# Replacing residues in a nanobody against a putative thioesterase

The target is a protein from Oceanospirillales bacteria that contains a putative thioesterase domain. The sequence shown may be just one domain of it.

Target sequence: MLRAMEVDYRLYDGKQLQLTCPLSPNINDKGTFFGGSMSALTTICGWTMTSLKALEAGVNCDAVIAEQNLQFLTPARSELTAICECTTPETFTSCLQAGRRARLDLTVSLHSDGECVANFSGRYVAIPT

The site combines a helical surface, including Trp47, Leu52 and Leu55, with strand residues such as Tyr9 and Tyr12 and nearby loops. The binder is a nanobody with three binding loops, CDR1 to CDR3.

Starting nanobody sequence: QVQLQESGGGLVQPGGSLRLSCAASGTFYGLLAMGWYRQAPGKERELVASIILDNYINYAESVEGRFTISRDNVKNTLYLQMNSLKPEDTAMYYCRDRLTNSWGQGTQVTVSS

This is the structural model for those sequences.
Amino acid sequence: MLRAMEVDYRLYDGKQLQLTCPLSPNINDKGTFFGGSMSALTTICGWTMTSLKALEAGVNCDAVIAEQNLQFLTPARSELTAICECTTPETFTSCLQAGRRARLDLTVSLHSDGECVANFSGRYVAIPT
Amino acid sequence: QVQLQESGGGLVQPGGSLRLSCAASGTFYGLLAMGWYRQAPGKERELVASIILDNYINYAESVEGRFTISRDNVKNTLYLQMNSLKPEDTAMYYCRDRLTNSWGQGTQVTVSS
Repeated sequence: MLRAMEVDYRLYDGKQLQLTCPLSPNINDKGTFFGGSMSALTTICGWTMTSLKALEAGVNCDAVIAEQNLQFLTPARSELTAICECTTPETFTSCLQAGRRARLDLTVSLHSDGECVANFSGRYVAIPT
Repeated sequence: QVQLQESGGGLVQPGGSLRLSCAASGTFYGLLAMGWYRQAPGKERELVASIILDNYINYAESVEGRFTISRDNVKNTLYLQMNSLKPEDTAMYYCRDRLTNSWGQGTQVTVSS
């Protein structure tokens, strides 16, 4: 499913993660972005950030989402960019390095044509494997 | 699930070069966080090189300056260019998707005269 959406990773610099997703394979019958694709992109953006932060802590983890909220603000009619910024909390790293589960609360904004079209928040849990 | 297939290993003389390839399938995010690992007989598997996107790259000290990791997101393929090969580089080389903890089957590199 998500490969059919043509998700691409534009940027990761250790703090900000950006994913992109083109309109064409994700278009609804009104010529706008399918809401399910918008939800998937934000969820995966947060999941990816959590996974990257766990790798940077030196711990192999499974990441799961425990809670999420997505607010659709306006229809999107072009390529989406999902943006997540995270400075890793010290407790996240210390918990993982001690072999414990660690929580990460993230927000992701979706942008289309320079406009924010949705806001996402999610509670993720990294689980050492 | 992500499936990984390594290729490009073989027998090479000291000072020679090889390029390893790792073809990936079943990934929705491409080759975001990848690594090459190696295991010599009787030793533990060790990290050789890791990459996030195209710009967050780390190498083991023993290969720095000789090996180059790269990826082609269009072909969904990870590469390891290995130059100035030494007998101590002899090992089974594995590709790993670090986000899903998925491993390939490995490709043998043997550096011997």

Residues are numbered sequentially along each chain, without an antibody numbering scheme. Nothing here is measured: every structure and every effect on binding is a model's prediction. Each design is built on the best so far, called the parent, and compared with it.

## 1. Leucine 53 to glycine

In the starting nanobody, Leu53 of CDR2 rests against the target's Tyr9, Leu11 and Tyr12. Judged against this parent, the glycine variant's predicted hold on the target is far firmer, and it becomes the new parent.

Gly53 only grazes Tyr12, but the whole pose shifts. The binder's Tyr29 now packs against and hydrogen-bonds to target Thr48, and its Leu32 reaches target Leu52. Binder Ile52 leaves that leucine, and hydrogen bonds from binder Thr27 and Arg96 to target Arg3 and Asn60, respectively, disappear. The leucine at 53 probably obstructs a better fit, showing that a side chain can make contacts and still be a hindrance.

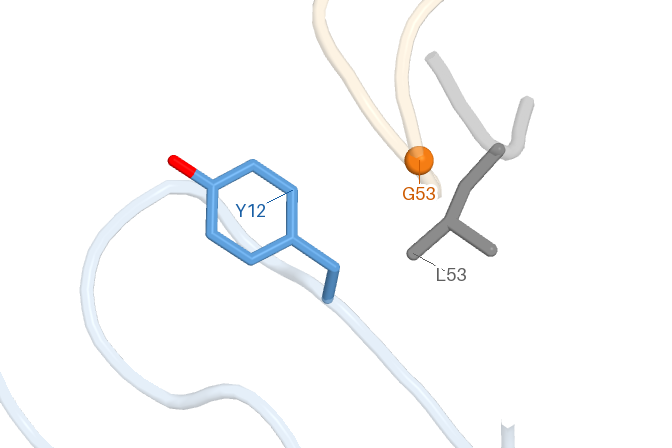
Leucine 53 to glycine beside target Tyr12, with the earlier binder laid onto the new pose, the old side chain gray, the new residue orange and the target blue. These views use one predicted model apiece and draw its polar contacts as dashes; the description keeps to bonds found in a majority of the models.

## 2. Tyrosine 29 to phenylalanine

Tyr29 of CDR1 lies among the target's Val7, Leu19, Ile44 and Thr48, and hydrogen-bonds to the threonine. With phenylalanine, predicted binding is about on par with the parent, which is retained.

Phe29 gives up Thr48, keeps the other partners and adds target Leu2. In these largely nonpolar surroundings, the ring seems to matter more than its hydroxyl.

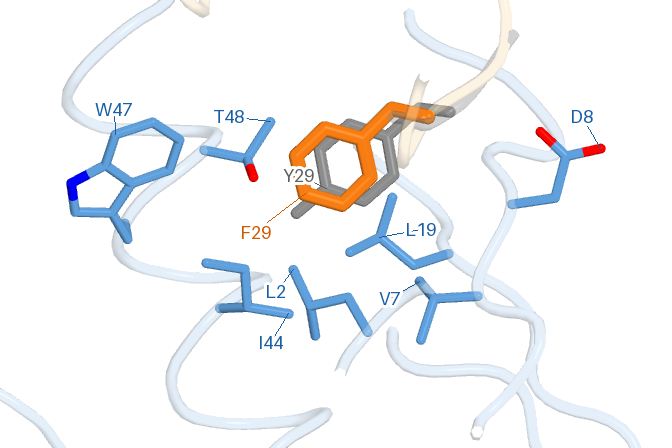
Tyrosine 29 to phenylalanine among target Leu2, Val7, Leu19, Ile44 and Thr48.

## 3. Leucine 99 to isoleucine

Leu99 of CDR3 lightly brushes the target's Trp47, Thr48, Ser51, Leu52 and Leu55. Modelled binding is diminished by isoleucine, so the parent stays.

Ile99 packs against Trp47 and Leu52, and binder Tyr56 picks up target Gly14. These added contacts do not explain the decline. Possibly a side chain that branches next to the backbone suits this loop less well.

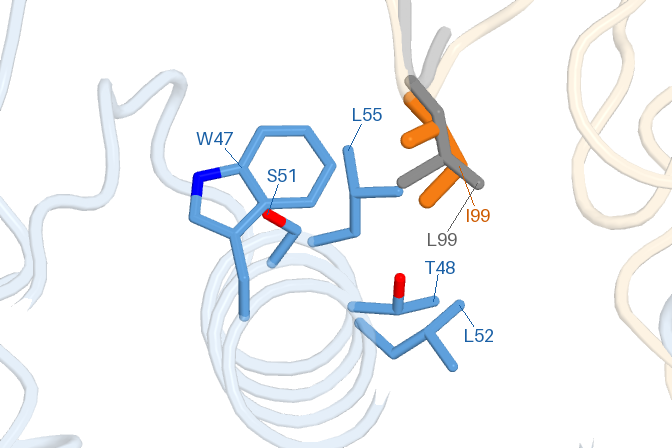
Leucine 99 to isoleucine near target Trp47, Leu52 and Leu55.

## 4. Glycine 53 to aspartate

The parent's Gly53 makes only glancing contact with target Tyr12. On this prediction, aspartate would make binding little different, and glycine is kept.

Asp53 hydrogen-bonds to target Tyr9, while neighbouring binder Asp54 loses its backbone-to-backbone hydrogen bond with Tyr12. The gain and loss may cancel, so the position can apparently accept a short polar side chain.

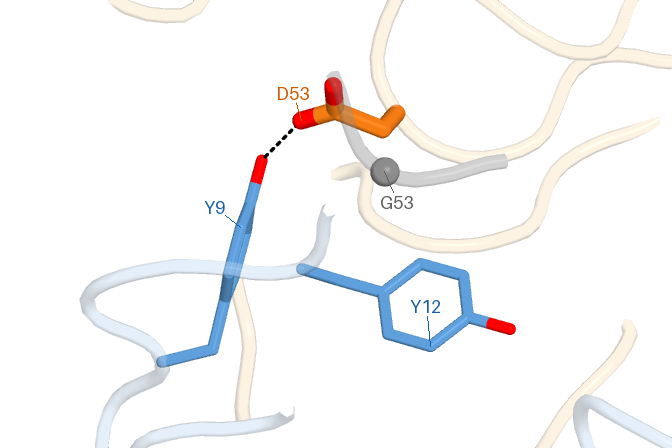
Glycine 53 to aspartate beside target Tyr9 and Tyr12.

## 5. Leucine 32 to tyrosine

Leu32 of CDR1 bridges the target's strand and helix by touching Tyr9 and Leu52. Introducing tyrosine is expected to lower binding sharply, and it is not carried forward.

The model cannot place this variant with confidence, so its contacts are unknown. A long, rigid ring with a polar tip may simply not fit the space that leucine fills.

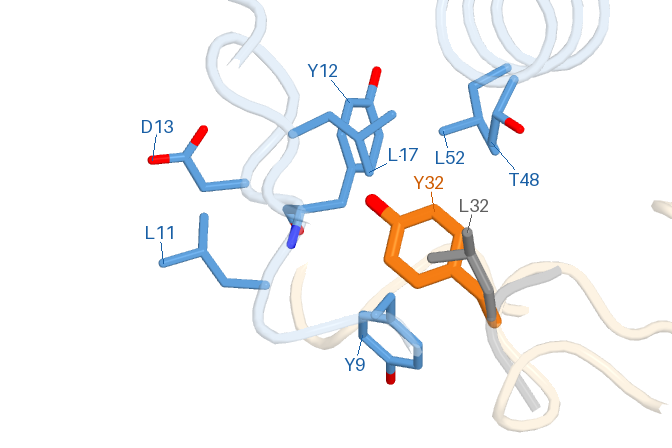
Leucine 32 to tyrosine, laid onto the parent's pose, near target Tyr9, Tyr12, Thr48 and Leu52.

## 6. Tyrosine 29 to phenylalanine and tyrosine 56 to arginine

Binder Tyr29 still sits among target Val7, Leu19, Ile44 and Thr48, while Tyr56 of CDR2 leans on target Glu56. With both replacements, the parent is predicted to be outperformed as a binder. This design becomes the parent.

Phe29 touches the same residues, without the hydrogen bond, and adds target Asp8 and Tyr9. Arg56 lies along target Tyr12, Asp13 and Gly14, hydrogen-bonds to the Asp13 backbone and forms a salt bridge with Glu56. A flexible polar residue plausibly suits this acidic patch better than a ring. Since Phe29 alone changes little, position 56 or the pairing is the likelier source of the gain, but Arg56 is not tested alone.

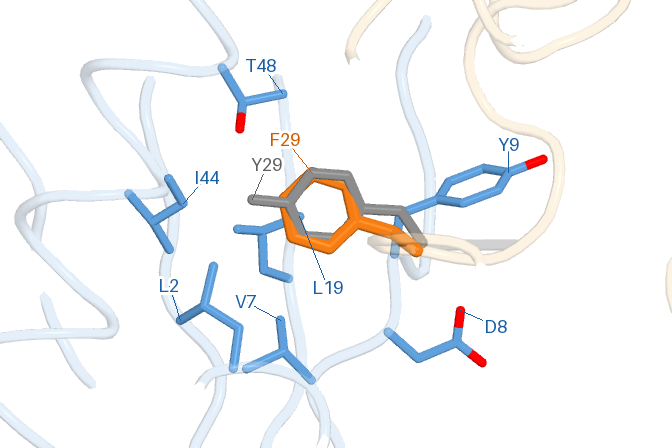
Tyrosine 29 to phenylalanine with target Val7, Asp8, Tyr9, Leu19, Ile44 and Thr48.

## 7. Leucine 99 to arginine

In the current parent, binder Leu99 packs against target Leu52. The arginine variant's computed hold on the target is much looser, and leucine stays.

Arg99 only skims target Leu52 and Leu55. Binder Arg56 also packs against Glu56 but loses its bond to the Asp13 backbone. The likely problem is a charge placed on a nonpolar stretch of helix with no partner to balance it.

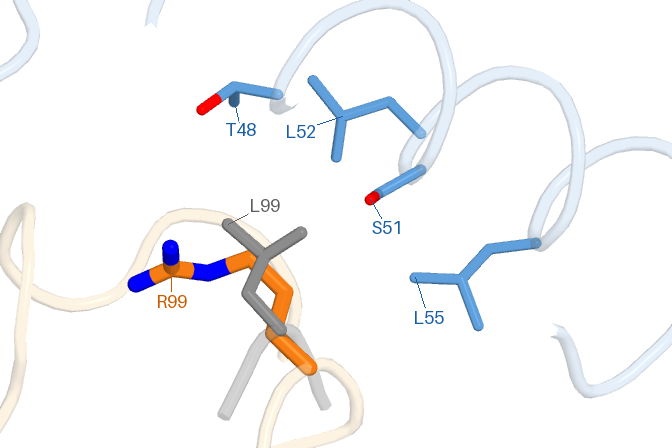
Leucine 99 to arginine near target Thr48, Ser51, Leu52 and Leu55.

## 8. Alanine 33 to methionine

Ala33 of CDR1 is just within reach of the target's Leu52 and Leu55. With methionine, the model indicates far looser binding than the parent's, so alanine remains.

Met33 packs against both leucines, but binder Asp54 stops packing against Tyr12 and Arg56 loses its bond to the Asp13 backbone. The longer side chain may act as a wedge, gaining local contact while unseating CDR2.

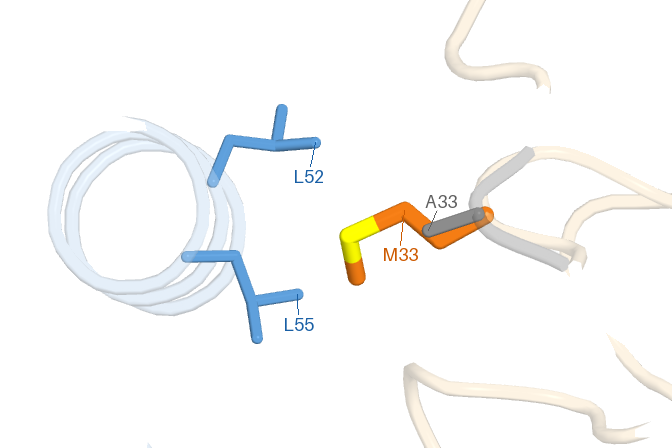
Alanine 33 to methionine facing target Leu52 and Leu55.

## 9. Glycine 53 to valine and aspartate 54 to phenylalanine

Binder Gly53 grazes target Tyr9 and Tyr12. Asp54 packs against Leu11 and Tyr12 and shares a backbone hydrogen bond with the latter. Predicted binding is greatly diminished by this pair of replacements, and neither is kept.

No reliable pose emerges. Both add nonpolar bulk where CDR2 runs close to the target's strand, so crowding is plausible, though neither can be singled out.

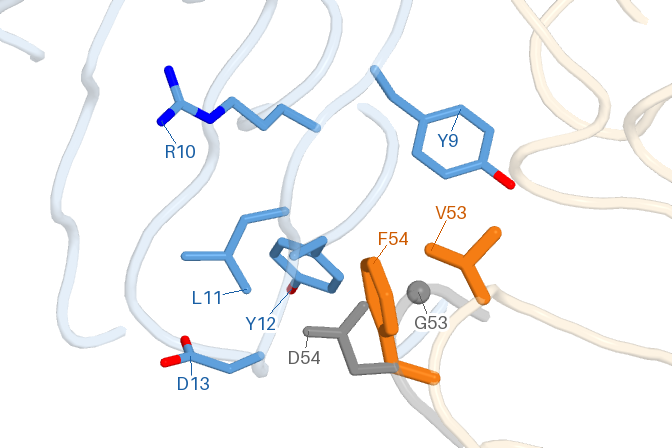
Glycine 53 to valine and aspartate 54 to phenylalanine beside target Tyr9, Leu11 and Tyr12.

## 10. Phenylalanine 28 to leucine

Phe28 of CDR1 covers the target's Leu2, Ile44 and Trp47. By this prediction, leucine would leave binding about the same, and the parent stands.

Leu28 keeps only Trp47, while binder Arg96 regains its hydrogen bond to target Asn60. Either nonpolar contact with the tryptophan is enough here, or the restored bond makes up for the lost packing.

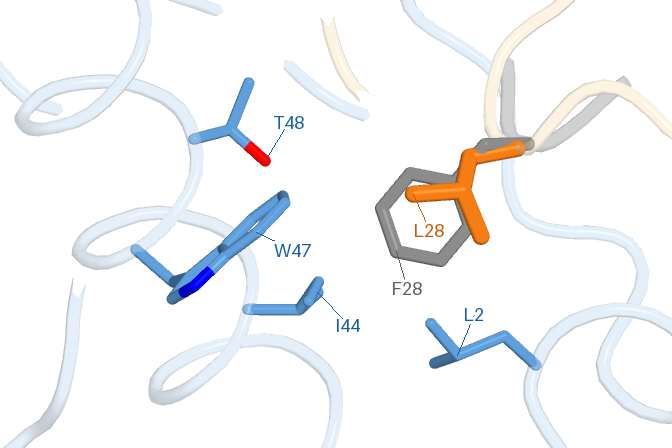
Phenylalanine 28 to leucine near target Leu2, Ile44 and Trp47.

## 11. Leucine 32 to tryptophan and glycine 53 to valine

Binder Leu32 touches target Tyr9 and Leu52, and Gly53 sits lightly against Tyr9 and Tyr12. Introducing both replacements is expected to lower binding steeply, so the parent is unchanged.

The predicted placement is too uncertain to give contacts. Enlarging two residues that border Tyr9 may overfill the space, as with design 5, but their separate effects are unknown.

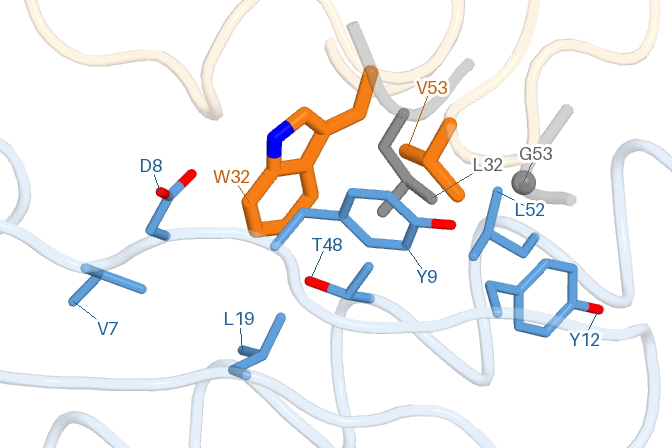
Leucine 32 to tryptophan and glycine 53 to valine near target Tyr9, Tyr12, Thr48 and Leu52.

## 12. Leucine 32 to asparagine

This design again replaces the binder leucine that spans target Tyr9 and Leu52. With asparagine, the parent is predicted to be much the better binder and is kept.

Asn32 holds on to Tyr9 but loses Leu52. Binder Asp54 gains a hydrogen bond to Tyr9 and stops packing against Tyr12, Phe29 leaves target Val7, and framework Arg71 loses its bond to Tyr9. Asparagine is close to leucine in size but polar, which suggests that this spot needs nonpolar character as well as a good fit.

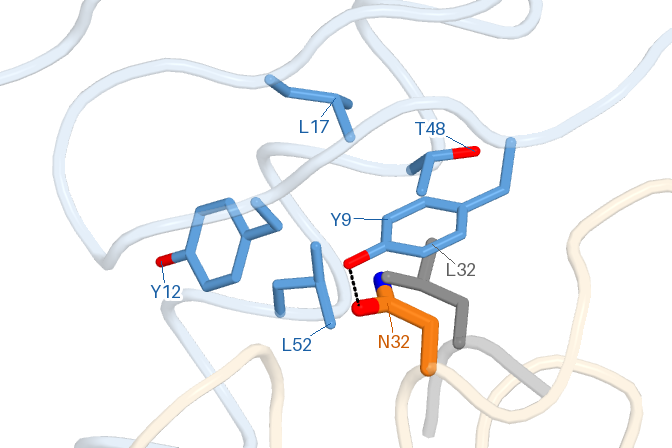
Leucine 32 to asparagine near target Tyr9 and Leu52.

## 13. Glycine 53 to alanine and arginine 98 to lysine

Binder Gly53 has slight contact with target Tyr9 and Tyr12, while Arg98 of CDR3 rests on target Leu55. Against the parent, this variant's modelled grip is looser, and both replacements are dropped.

Ala53 packs against Tyr12, and Lys98 keeps Leu55. However, binder Asp54 loses its packing and backbone bond with Tyr12, and Leu32 loses target Leu52. The added methyl group may nudge CDR2 off the strand, although lysine could also contribute.

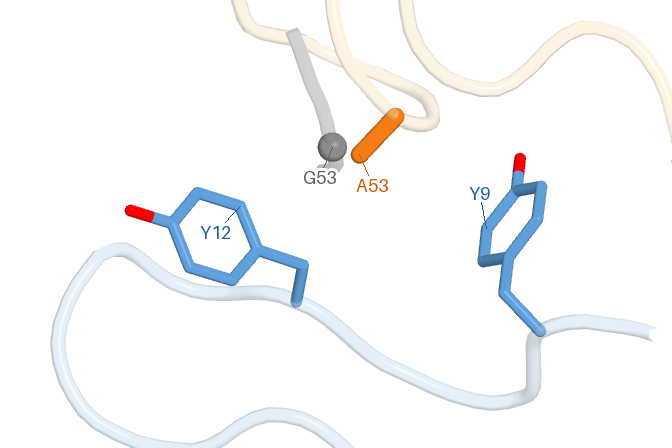
Glycine 53 to alanine beside target Tyr9 and Tyr12.

## 14. Leucine 32 to phenylalanine and arginine 56 to isoleucine

Binder Leu32 contacts target Tyr9 and Leu52. Arg56 runs along target Tyr12 to Gly14, bonding to the Asp13 backbone and pairing with Glu56. The double variant is predicted to bind far more loosely, and the parent stays.

The model settles on no trustworthy arrangement. A ring at 32 may again cause crowding, and isoleucine offers the acidic patch no polar group. Either or both could be responsible.

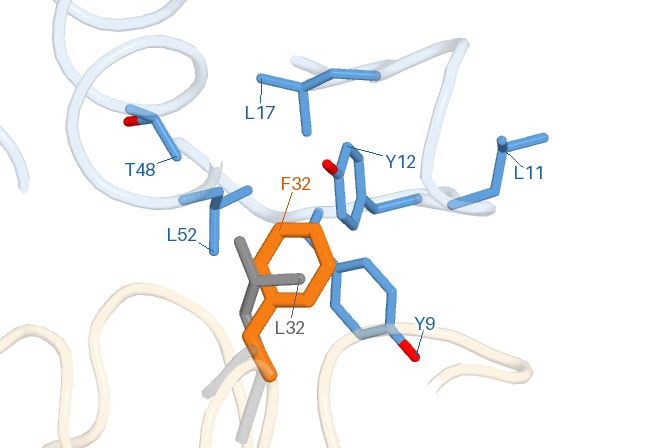
Leucine 32 to phenylalanine near target Tyr9, Tyr12, Thr48 and Leu52.

## 15. Arginine 56 to asparagine

Binder Arg56 contacts target Tyr12, Asp13 and Gly14 and makes the salt bridge with Glu56. Computed binding is essentially unaffected by asparagine, and arginine is retained.

Asn56 hardly reaches Glu56, while binder Asn55 gains contact with Asp13. The salt bridge therefore appears dispensable. The gain in design 6 may owe more to exchanging tyrosine for a non-aromatic polar residue than to charge pairing.

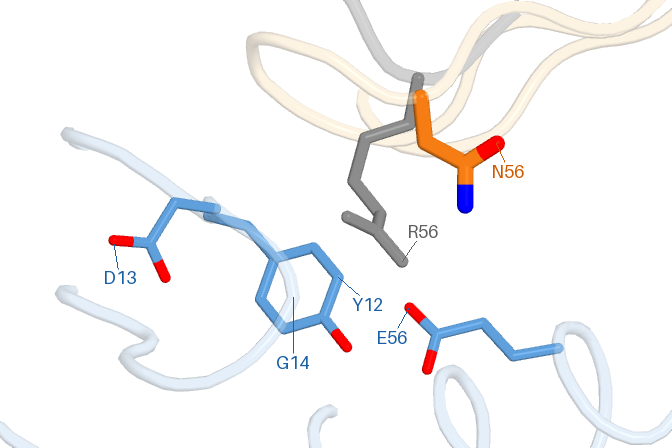
Arginine 56 to asparagine near target Tyr12, Asp13, Gly14 and Glu56.

## What this target wants from a binder

The best overall is design 6, which carries tyrosine 29 to phenylalanine, leucine 53 to glycine and tyrosine 56 to arginine. Its interface is modelled with confidence, and it is predicted to bind far better than the starting nanobody.

Final nanobody sequence: QVQLQESGGGLVQPGGSLRLSCAASGTFFGLLAMGWYRQAPGKERELVASIIGDNRINYAESVEGRFTISRDNVKNTLYLQMNSLKPEDTAMYYCRDRLTNSWGQGTQVTVSS

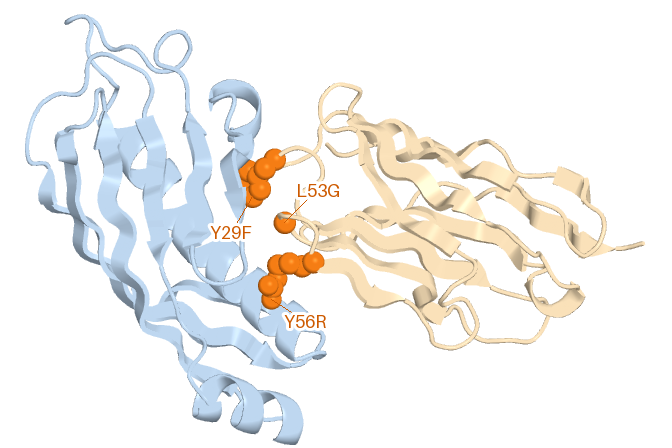
The final complex, with the target pale blue, the binder pale orange and the side chains that differ from the start as orange spheres.

In CDR1, the predictions favor nonpolar side chains of matched size. Binder position 28 accepts phenylalanine or leucine against target Trp47, and 29 accepts phenylalanine or tyrosine among Val7, Leu19 and Ile44. Position 32 looks demanding: leucine between target Tyr9 and Leu52 beats every design with a ring or asparagine there. Position 33 prefers alanine to methionine.

In CDR2, they favor a close approach to target Tyr12, with glycine or aspartate at binder position 53, Asp54 along the strand, and arginine or asparagine at 56. Binder Ile52 also packs against Tyr12 and framework Arg71 bonds to Tyr9, though neither is varied. In CDR3, Arg98 and Leu99 cover target Leu55 and Leu52, with leucine preferred to isoleucine or arginine at 99.

The predictions argue against nonpolar bulk at 53, charge against the helical leucines, and any added contact that pulls CDR2 away from the target.